Mutating a nanobody against an SDR family oxidoreductase

The target is an SDR family oxidoreductase from Pseudomonadota.

Target sequence: MPGAGIYAATKSALLAIMRTLAVECGPRGIRVNAVSPGVILTPMAASALPKDTVNALASRSLLQRNGVPDDISGTVAWLLSDDASYVTGQEIMVDGCFNIGGMRQ

Starting nanobody, numbered sequentially along the chain: QVQLQESGGGLVQAGGSLRLSCAVSGSISSDSIMGWYRQAPGKQREFVASIDSSGGTSYRDSVKGRFTISRDNAKNTVYLQMNSLKPEDTAVYYCNAALVIGFLIFSGEKYWGQGTQVTVSS

Structure prediction before any mutation:
Amino acid sequence: MPGAGIYAATKSALLAIMRTLAVECGPRGIRVNAVSPGVILTPMAASALPKDTVNALASRSLLQRNGVPDDISGTVAWLLSDDASYVTGQEIMVDGCFNIGGMRQ
Amino acid sequence: QVQLQESGGGLVQAGGSLRLSCAVSGSISSDSIMGWYRQAPGKQREFVASIDSSGGTSYRDSVKGRFTISRDNAKNTVYLQMNSLKPEDTAVYYCNAALVIGFLIFSGEKYWGQGTQVTVSS
């Protein structure tokens, strides 16, 4: 698809910046992570789309459902908590493995 | 520099209610994620509730239906309404903010408040 190379290069640069910030902030006790959501539908967005579209998106994830905002907020709450105290410099994909599932289609 | 100040704690009988407030000062993005955590003596700090910039909420199972998190962006304040309180809710309650810049999340001690004590007597 047009622009895929520019998108991939831009994402790689942002993740490199994230890792550099994690290196600089780590000695100060600050963890730096990235959360990358997949398809996330609010109830309003899901109701506004054709059912076939909603179902097609859901089938592209390995979990066979679309994400909801709570799927993202739970992961963020974990990253902010002491339970994630050794997690820094990481991209956390919260996408039901949509990218891999979508490539199978 | 971000500072967080909790208030509204106190002593209350079981079944009672309290409303906690967390005033946020300093530079913080409108995309910030705010949360409440609590720590009972001898235990690790545990998640209670969070609210994102779009109003999406998440709750610990043991408080669902009893606690409600909300935010007032005009006042830069986050609230935790706690109803039907139980002795096991006794803890120091901490507010936190995640600094968000794009998709990056910064976490650490400087994004936590000092805490407010909640004590629920039986």

All structures and binding outcomes here are computed predictions, not measurements.

Round 1. A98L enlarges a CDR3 alanine in the binder that rests against target L80. In simulations of the complex, the variant is predicted to bind less favorably than the parent, here the starting design. No reliable pose emerges, so crowding against the L80 helix is only a guess. A98 stays.

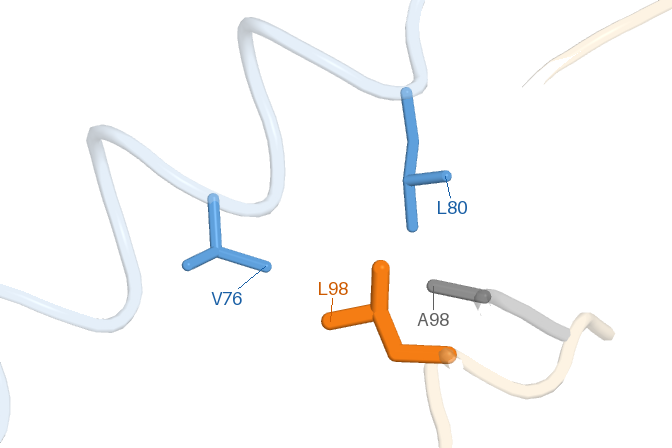
A98L beside target V76 and L80, with the old side chain gray, the new one orange and target residues blue. These views use one predicted model apiece and draw its polar contacts as dashes; the text follows the consensus of the predictions, so the two can differ.

Round 2. A98I puts a beta-branched side chain at the same contact with target L80. This mutation is predicted to impair binding, and it is dropped. The pose is again uncertain, but two larger hydrophobic residues faring worse suggests there is little spare room.

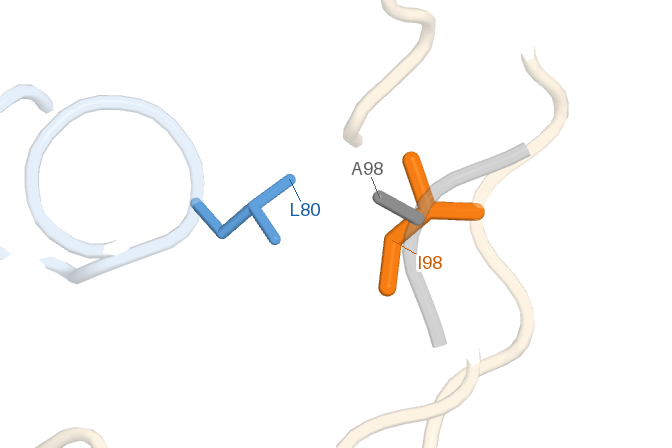
A98I beside target L80.

Round 3. N96R replaces a CDR3 asparagine that only grazes target L80. If the binder takes on N96R, its engagement with the target is expected to be greatly enhanced. R96 lies against L80 and hydrogen-bonds to its backbone, probably thanks to its longer reach, despite the like charge of target R31 nearby. The framework gains contacts too: binder R45 and K64 form salt bridges with target D82 and D70, respectively, while S58 in CDR2 hydrogen-bonds to target S73. This variant becomes the parent.

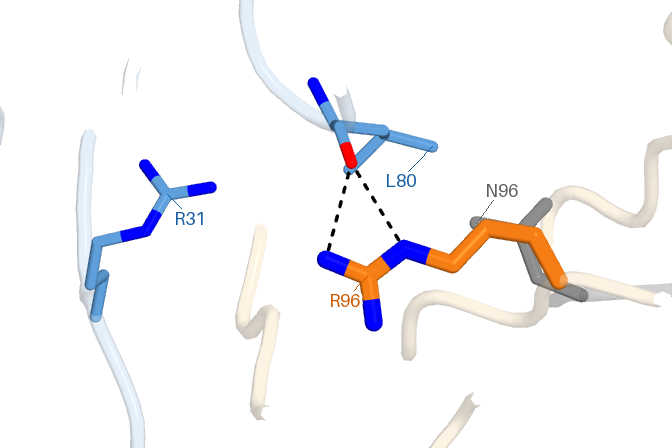
N96R with target R31 and L80.

Round 4. A98I returns, now alongside R96, with the alanine still contacting target L80. The prediction for A98I: a much worse binder. There is no dependable pose to inspect, but the new background evidently does not rescue a bulkier residue. The parent keeps A98.

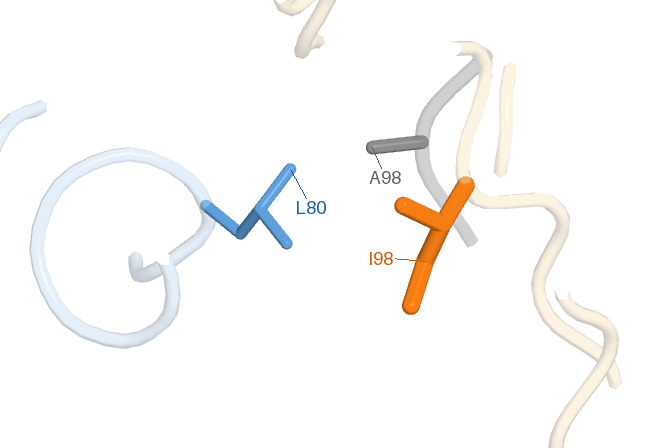
A98I in the R96 background, beside target L80.

Round 5. I105Q changes a CDR3 residue that pairs its backbone with target N33 and nestles against target V35 and V76. For the binder carrying I105Q, the modelled association is strongly disfavored relative to the parent. The complex cannot be placed with confidence; presumably a polar amide is a poor substitute between those valines. I105 stays.

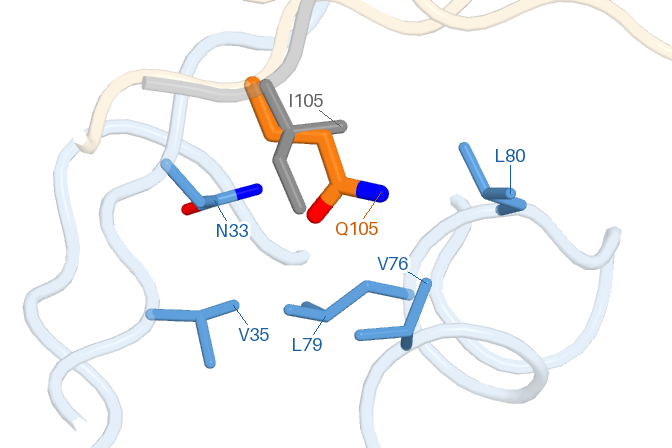
I105Q among target N33, V35, V76, L79 and L80.

Round 6. F103N removes a CDR3 ring that contacts target L14 and A34, at a position whose backbone pairs with target V35. Summary for F103N: a predicted improvement. N103 keeps the pairing and adds hydrogen bonds to the V35 backbone and to target S36. An amide seems to suit this strand's polar groups well enough to outweigh the lost ring contacts. Binder S107 meanwhile trades a hydrogen bond to target R31 for packing against it. F103N joins the parent.

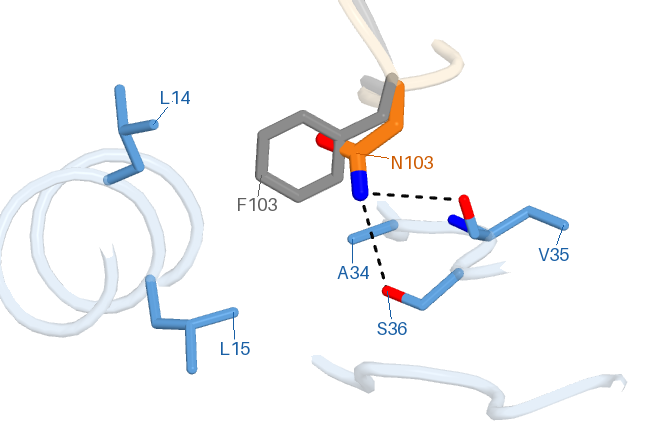
F103N with target L14, A34, V35 and S36.

Round 7. S58R replaces the CDR2 serine that hydrogen-bonds to target S73. In simulations, this variant is predicted to bind far less favorably than the parent. R58 merely brushes target S73, G74 and A77, the salt bridge from binder K64 to target D70 disappears, and binder Y37 and F106 each lose some packing. Arginine may be too large to sit against this helix without disturbing its neighbors. S58 stays.

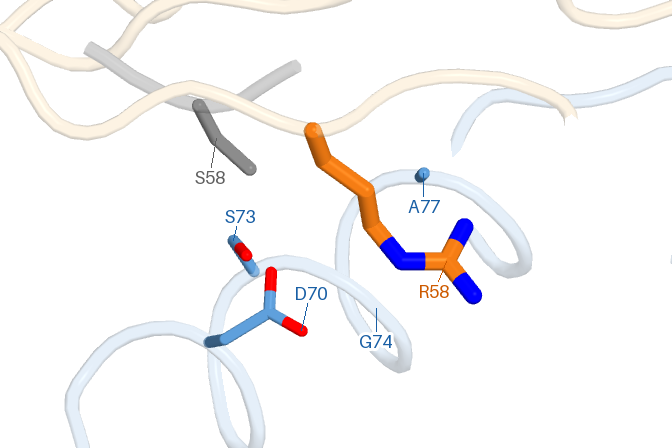
S58R near target D70, S73, G74 and A77.

Round 8. R96F, L104M and F106V come together. In the parent, R96 holds target L80, L104 contacts target M18 and A34, and F106 covers target L21, C25, I30 and V32. The combination is predicted to impair binding severely and is discarded. M104 reaches M18 and L21, but F96 and V106 make only glancing contacts, and binder Y37 loses its hydrogen bond to the target A77 backbone. Either weakened site could be responsible.

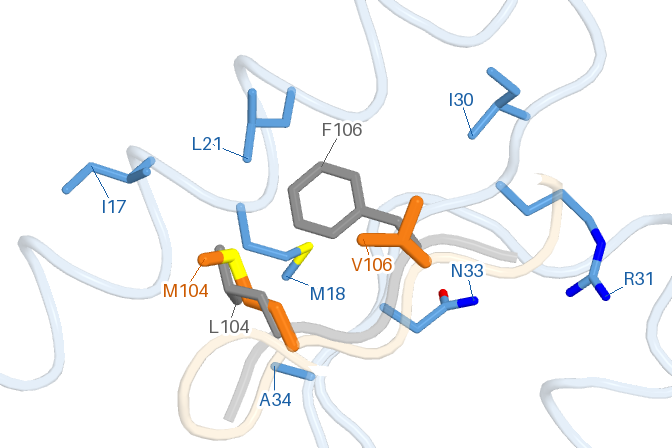
L104M and F106V with target I17, M18, L21, I30 and R31.

Round 9. S58N, R96N and N103E alter the residues that hydrogen-bond to target S73, L80 and V35/S36, respectively. If the binder takes on all three, its engagement is expected to be greatly impaired. E103 gains a salt bridge with target K11 and keeps its backbone pairing, but the side-chain hydrogen bonds at all three sites vanish. Undoing round 3 is a plausible cause, though it is not isolated here. The parent stands.

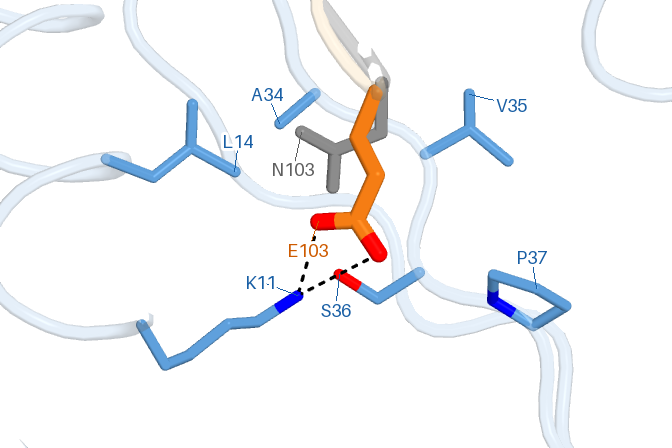
N103E with target K11, L14, V35 and S36.

Round 10. F106M swaps the CDR3 ring lying on target L21, C25, I30 and V32 for a flexible hydrophobic chain. The prediction for F106M: essentially no change in binding. M106 retains only I30 and V32, which suggests that these are the more important part of the patch and that a ring is optional. The parent keeps F106.

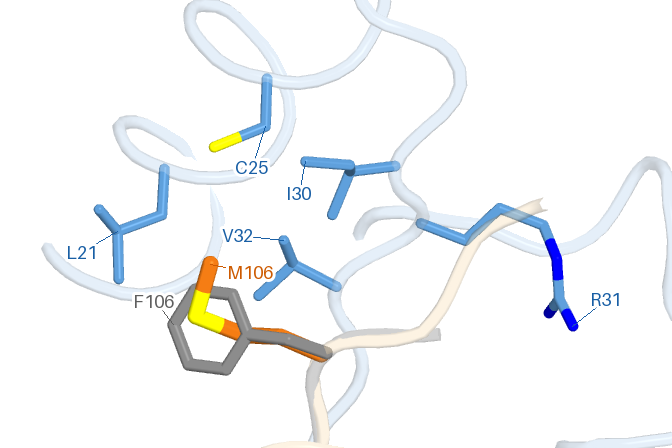
F106M with target L21, C25, I30 and V32.

Round 11. K110R changes a CDR3 lysine that has no persistent contact with the target in this parent. For the binder carrying K110R, the computed association is on par with the parent. R110 sits near the like charge of target R28, apparently too peripheral to matter much. It is not adopted.

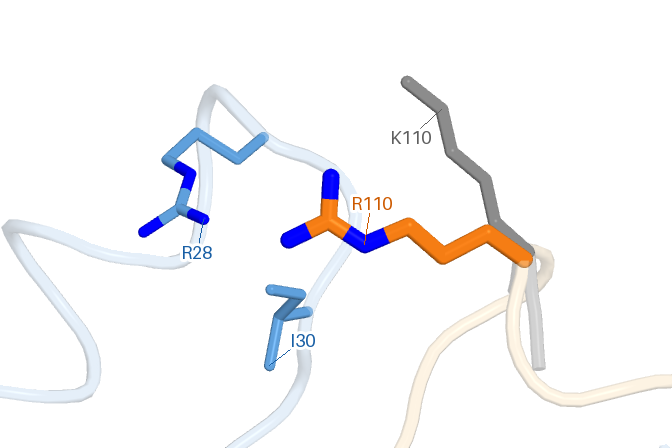
K110R near target R28 and I30.

Round 12. F106W, S107M and G108W enlarge consecutive CDR3 residues. F106 covers the patch around target I30 and V32, S107 pairs its backbone with target R31, and G108 skims target G29 and I30. Summary for the trio: a large predicted setback. No trustworthy pose results. The added bulk may prevent the loop from lying along the target strand, but no single mutation can be blamed, and none is kept.

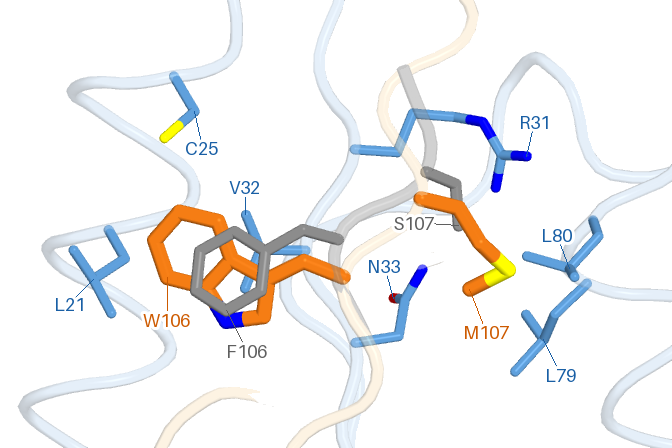
S107M and F106W laid onto the parent's pose, near target L21, C25, R31 and V32.

Round 13. L104I, F106M and S107T revisit this stretch, where L104 contacts target M18 and A34, F106 covers the I30/V32 patch, and S107 pairs with target R31. In simulations, the variant is predicted to bind more favorably than the parent. I104 now contacts target I17 and M18, M106 holds I30 and V32, and T107 keeps the backbone pairing. Since F106M alone is neutral, the gain probably involves the other mutations. Both are beta-branched and might favor an extended strand, though the contacts do not settle this. All three are carried forward.

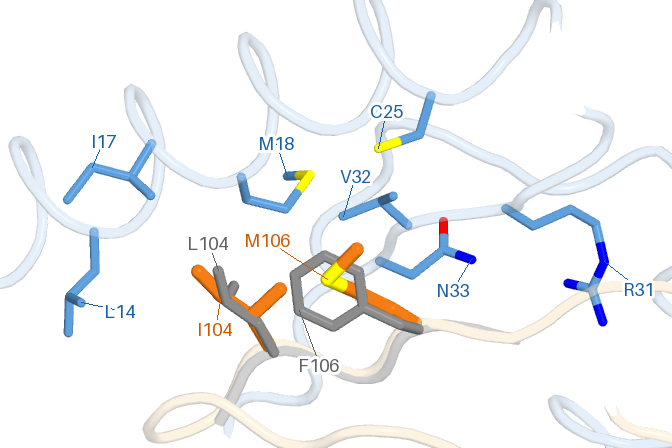
F106M and L104I with target I17, M18, C25 and V32.

Round 14. R96F, now alone, replaces the arginine that lies on target L80 and bonds to its backbone. The mutation is predicted to impair binding sharply, so R96 stays. No convincing pose is found. Phenylalanine cannot donate a side-chain hydrogen bond, and removing the like charge beside target R31 apparently does not compensate.

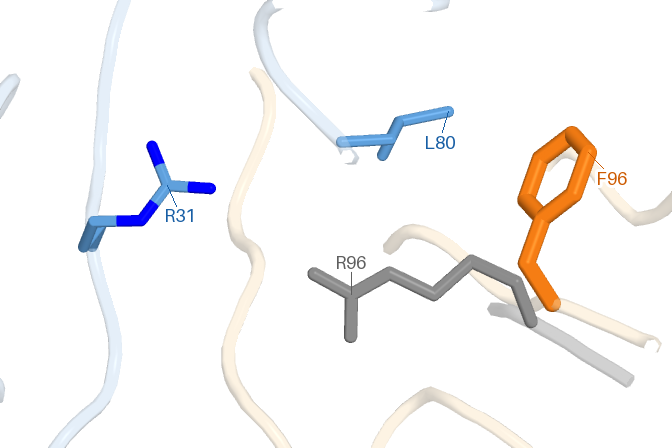
R96F with target R31 and L80.

Round 15. R96S, I104L and Y111M change the CDR3 residues that hold target L80, contact target I17 and M18, and graze target I30, respectively. If the binder takes on this set, its engagement is expected to be much weaker. The pose is unresolved. Leucine at 104 works in earlier parents, so losing the arginine is a likelier cause, although Y111M is untested alone. The set is dropped.

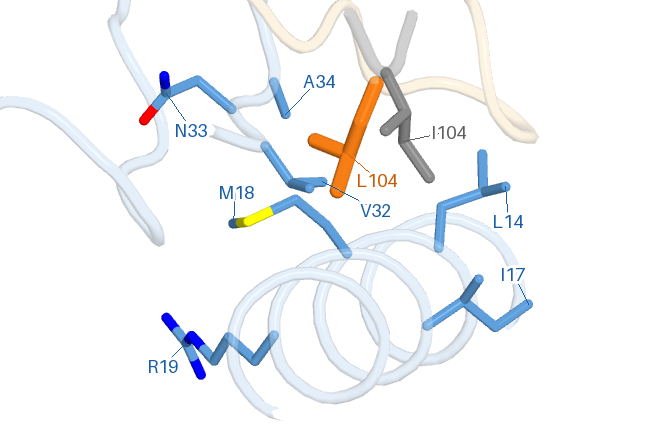
I104L laid onto the parent's pose, near target L14, I17, M18 and A34.

Round 16. S58G removes the CDR2 hydroxyl that bonds to target S73. The prediction for S58G: binding stays about the same. G58 hardly reaches S73, while binder I33 in CDR1 picks up contact with target V76. The hydrogen bond looks dispensable, so the trouble in round 7 is more likely arginine's bulk or charge. The parent keeps serine.

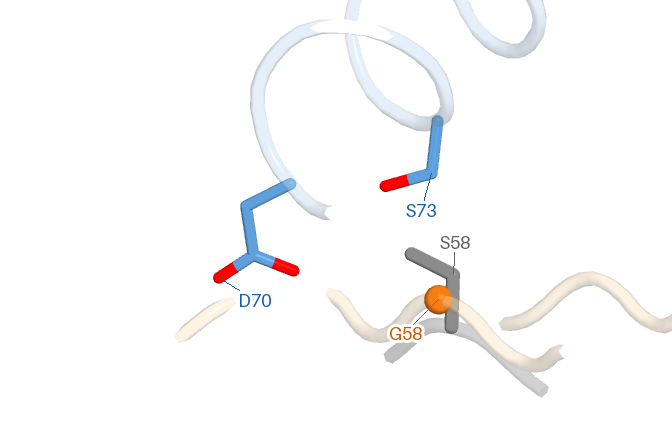
S58G near target D70 and S73.

Round 17. G108L adds a side chain where CDR3 only skims target G29 and I30. For the binder carrying G108L, the predicted association is strongly disfavored relative to the parent. L108 contacts target V32, binder T107 meets target L80, and binder R96 is no longer close to target R31. Those changes do not explain the loss; the loop may need glycine's backbone freedom. G108 stays.

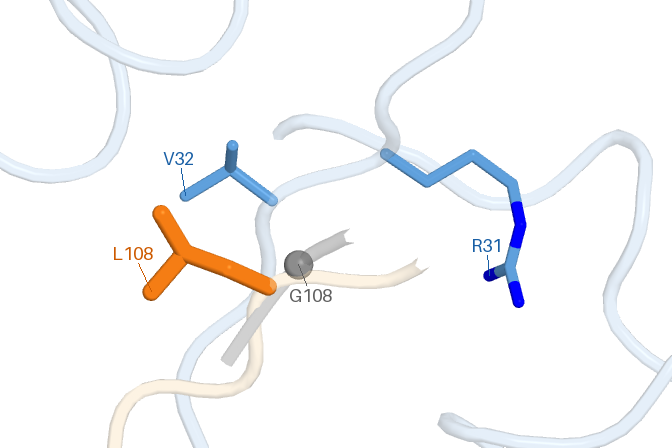
G108L near target R31 and V32, with the parent laid onto the new pose.

Round 18. R96Y offers a ring with a hydroxyl in place of the arginine bonded to the target L80 backbone. Summary for R96Y: a major predicted setback. Y96 makes only faint contact with L80, without that hydrogen bond, and binder Y37 loses its L80 contact too. A donor alone seems insufficient without arginine's reach and geometry. The parent is unchanged.

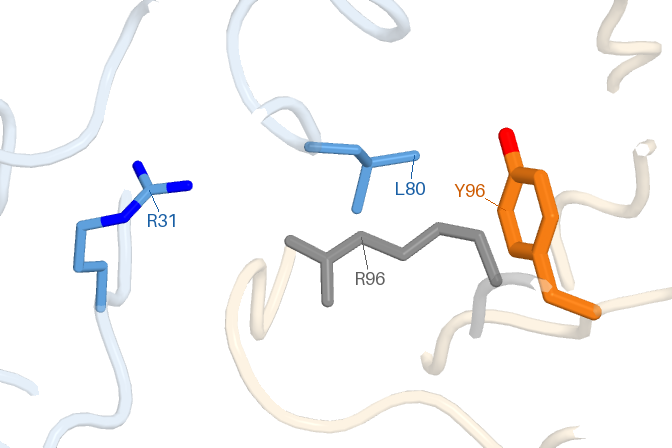
R96Y with target R31 and L80.

Round 19. I33Y, R96Y and N103D change a CDR1 residue that grazes target V76 and L80, the arginine on target L80, and the asparagine bonded to target V35 and S36. In simulations, the variant is predicted to bind far less favorably than the parent. The pose shifts: binder Y33 and Y96 contact V76 and L80, respectively, but D103 loses the strand hydrogen bonds, and binder Y37 and R45 lose their polar contacts with target A77 and D82. R96Y is already costly alone, so the other mutations cannot be judged separately. None is kept.

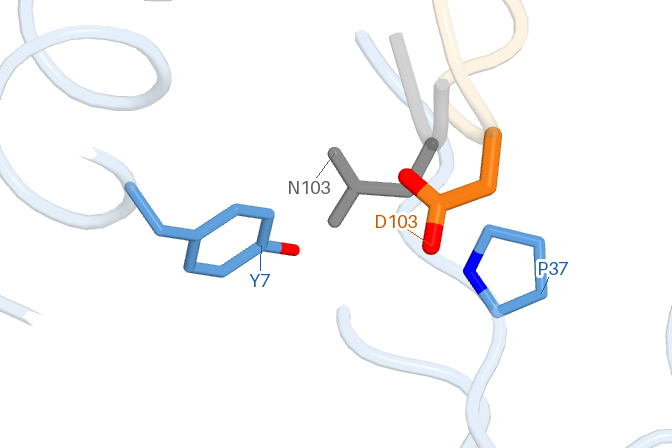
N103D near target Y7 and P37, with the parent laid onto the new pose.

The best design is the round 13 variant, carrying N96R, F103N, L104I, F106M and S107T. It has a confidently modelled interface and is predicted to bind far better than the start.

Final sequence: QVQLQESGGGLVQAGGSLRLSCAVSGSISSDSIMGWYRQAPGKQREFVASIDSSGGTSYRDSVKGRFTISRDNAKNTVYLQMNSLKPEDTAVYYCRAALVIGNIIMTGEKYWGQGTQVTVSS

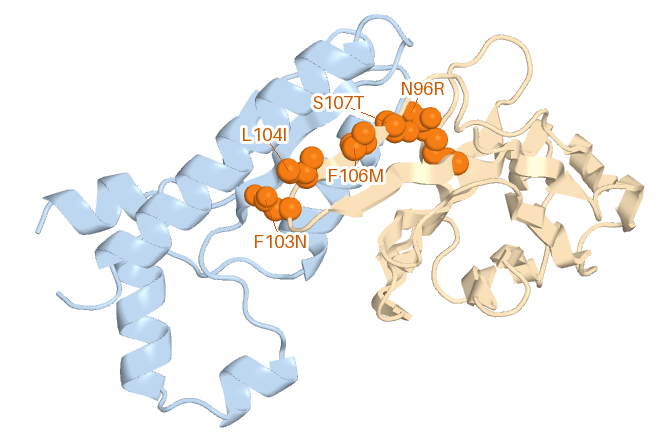
The final complex, with the target pale blue, the binder pale orange and the side chains that differ from the start as orange spheres.

For this target, the predictions favor a CDR3 that runs along the target strand, with binder 103, 105 and 107 pairing their backbones with target V35, N33 and R31. Position 103 does best with asparagine's hydrogen bonds. Positions 104 to 106 suit hydrophobic side chains: isoleucine against target I17 and M18, isoleucine against target V35, V76 and L79, and methionine or phenylalanine against target I30 and V32. Threonine at 107 belongs to the best combination, though its own share is unknown.

Around target L80, the predictions favor arginine at 96 and a small alanine at 98. The binder framework supports these, with Y37 and F47 on target A77 and R45 paired with target D82. Position 58 tolerates serine or glycine, and 110 tolerates lysine or arginine.

The changes to avoid, by these predictions, are replacing R96, enlarging A98 or G108, putting glutamine at 105, and putting arginine at 58.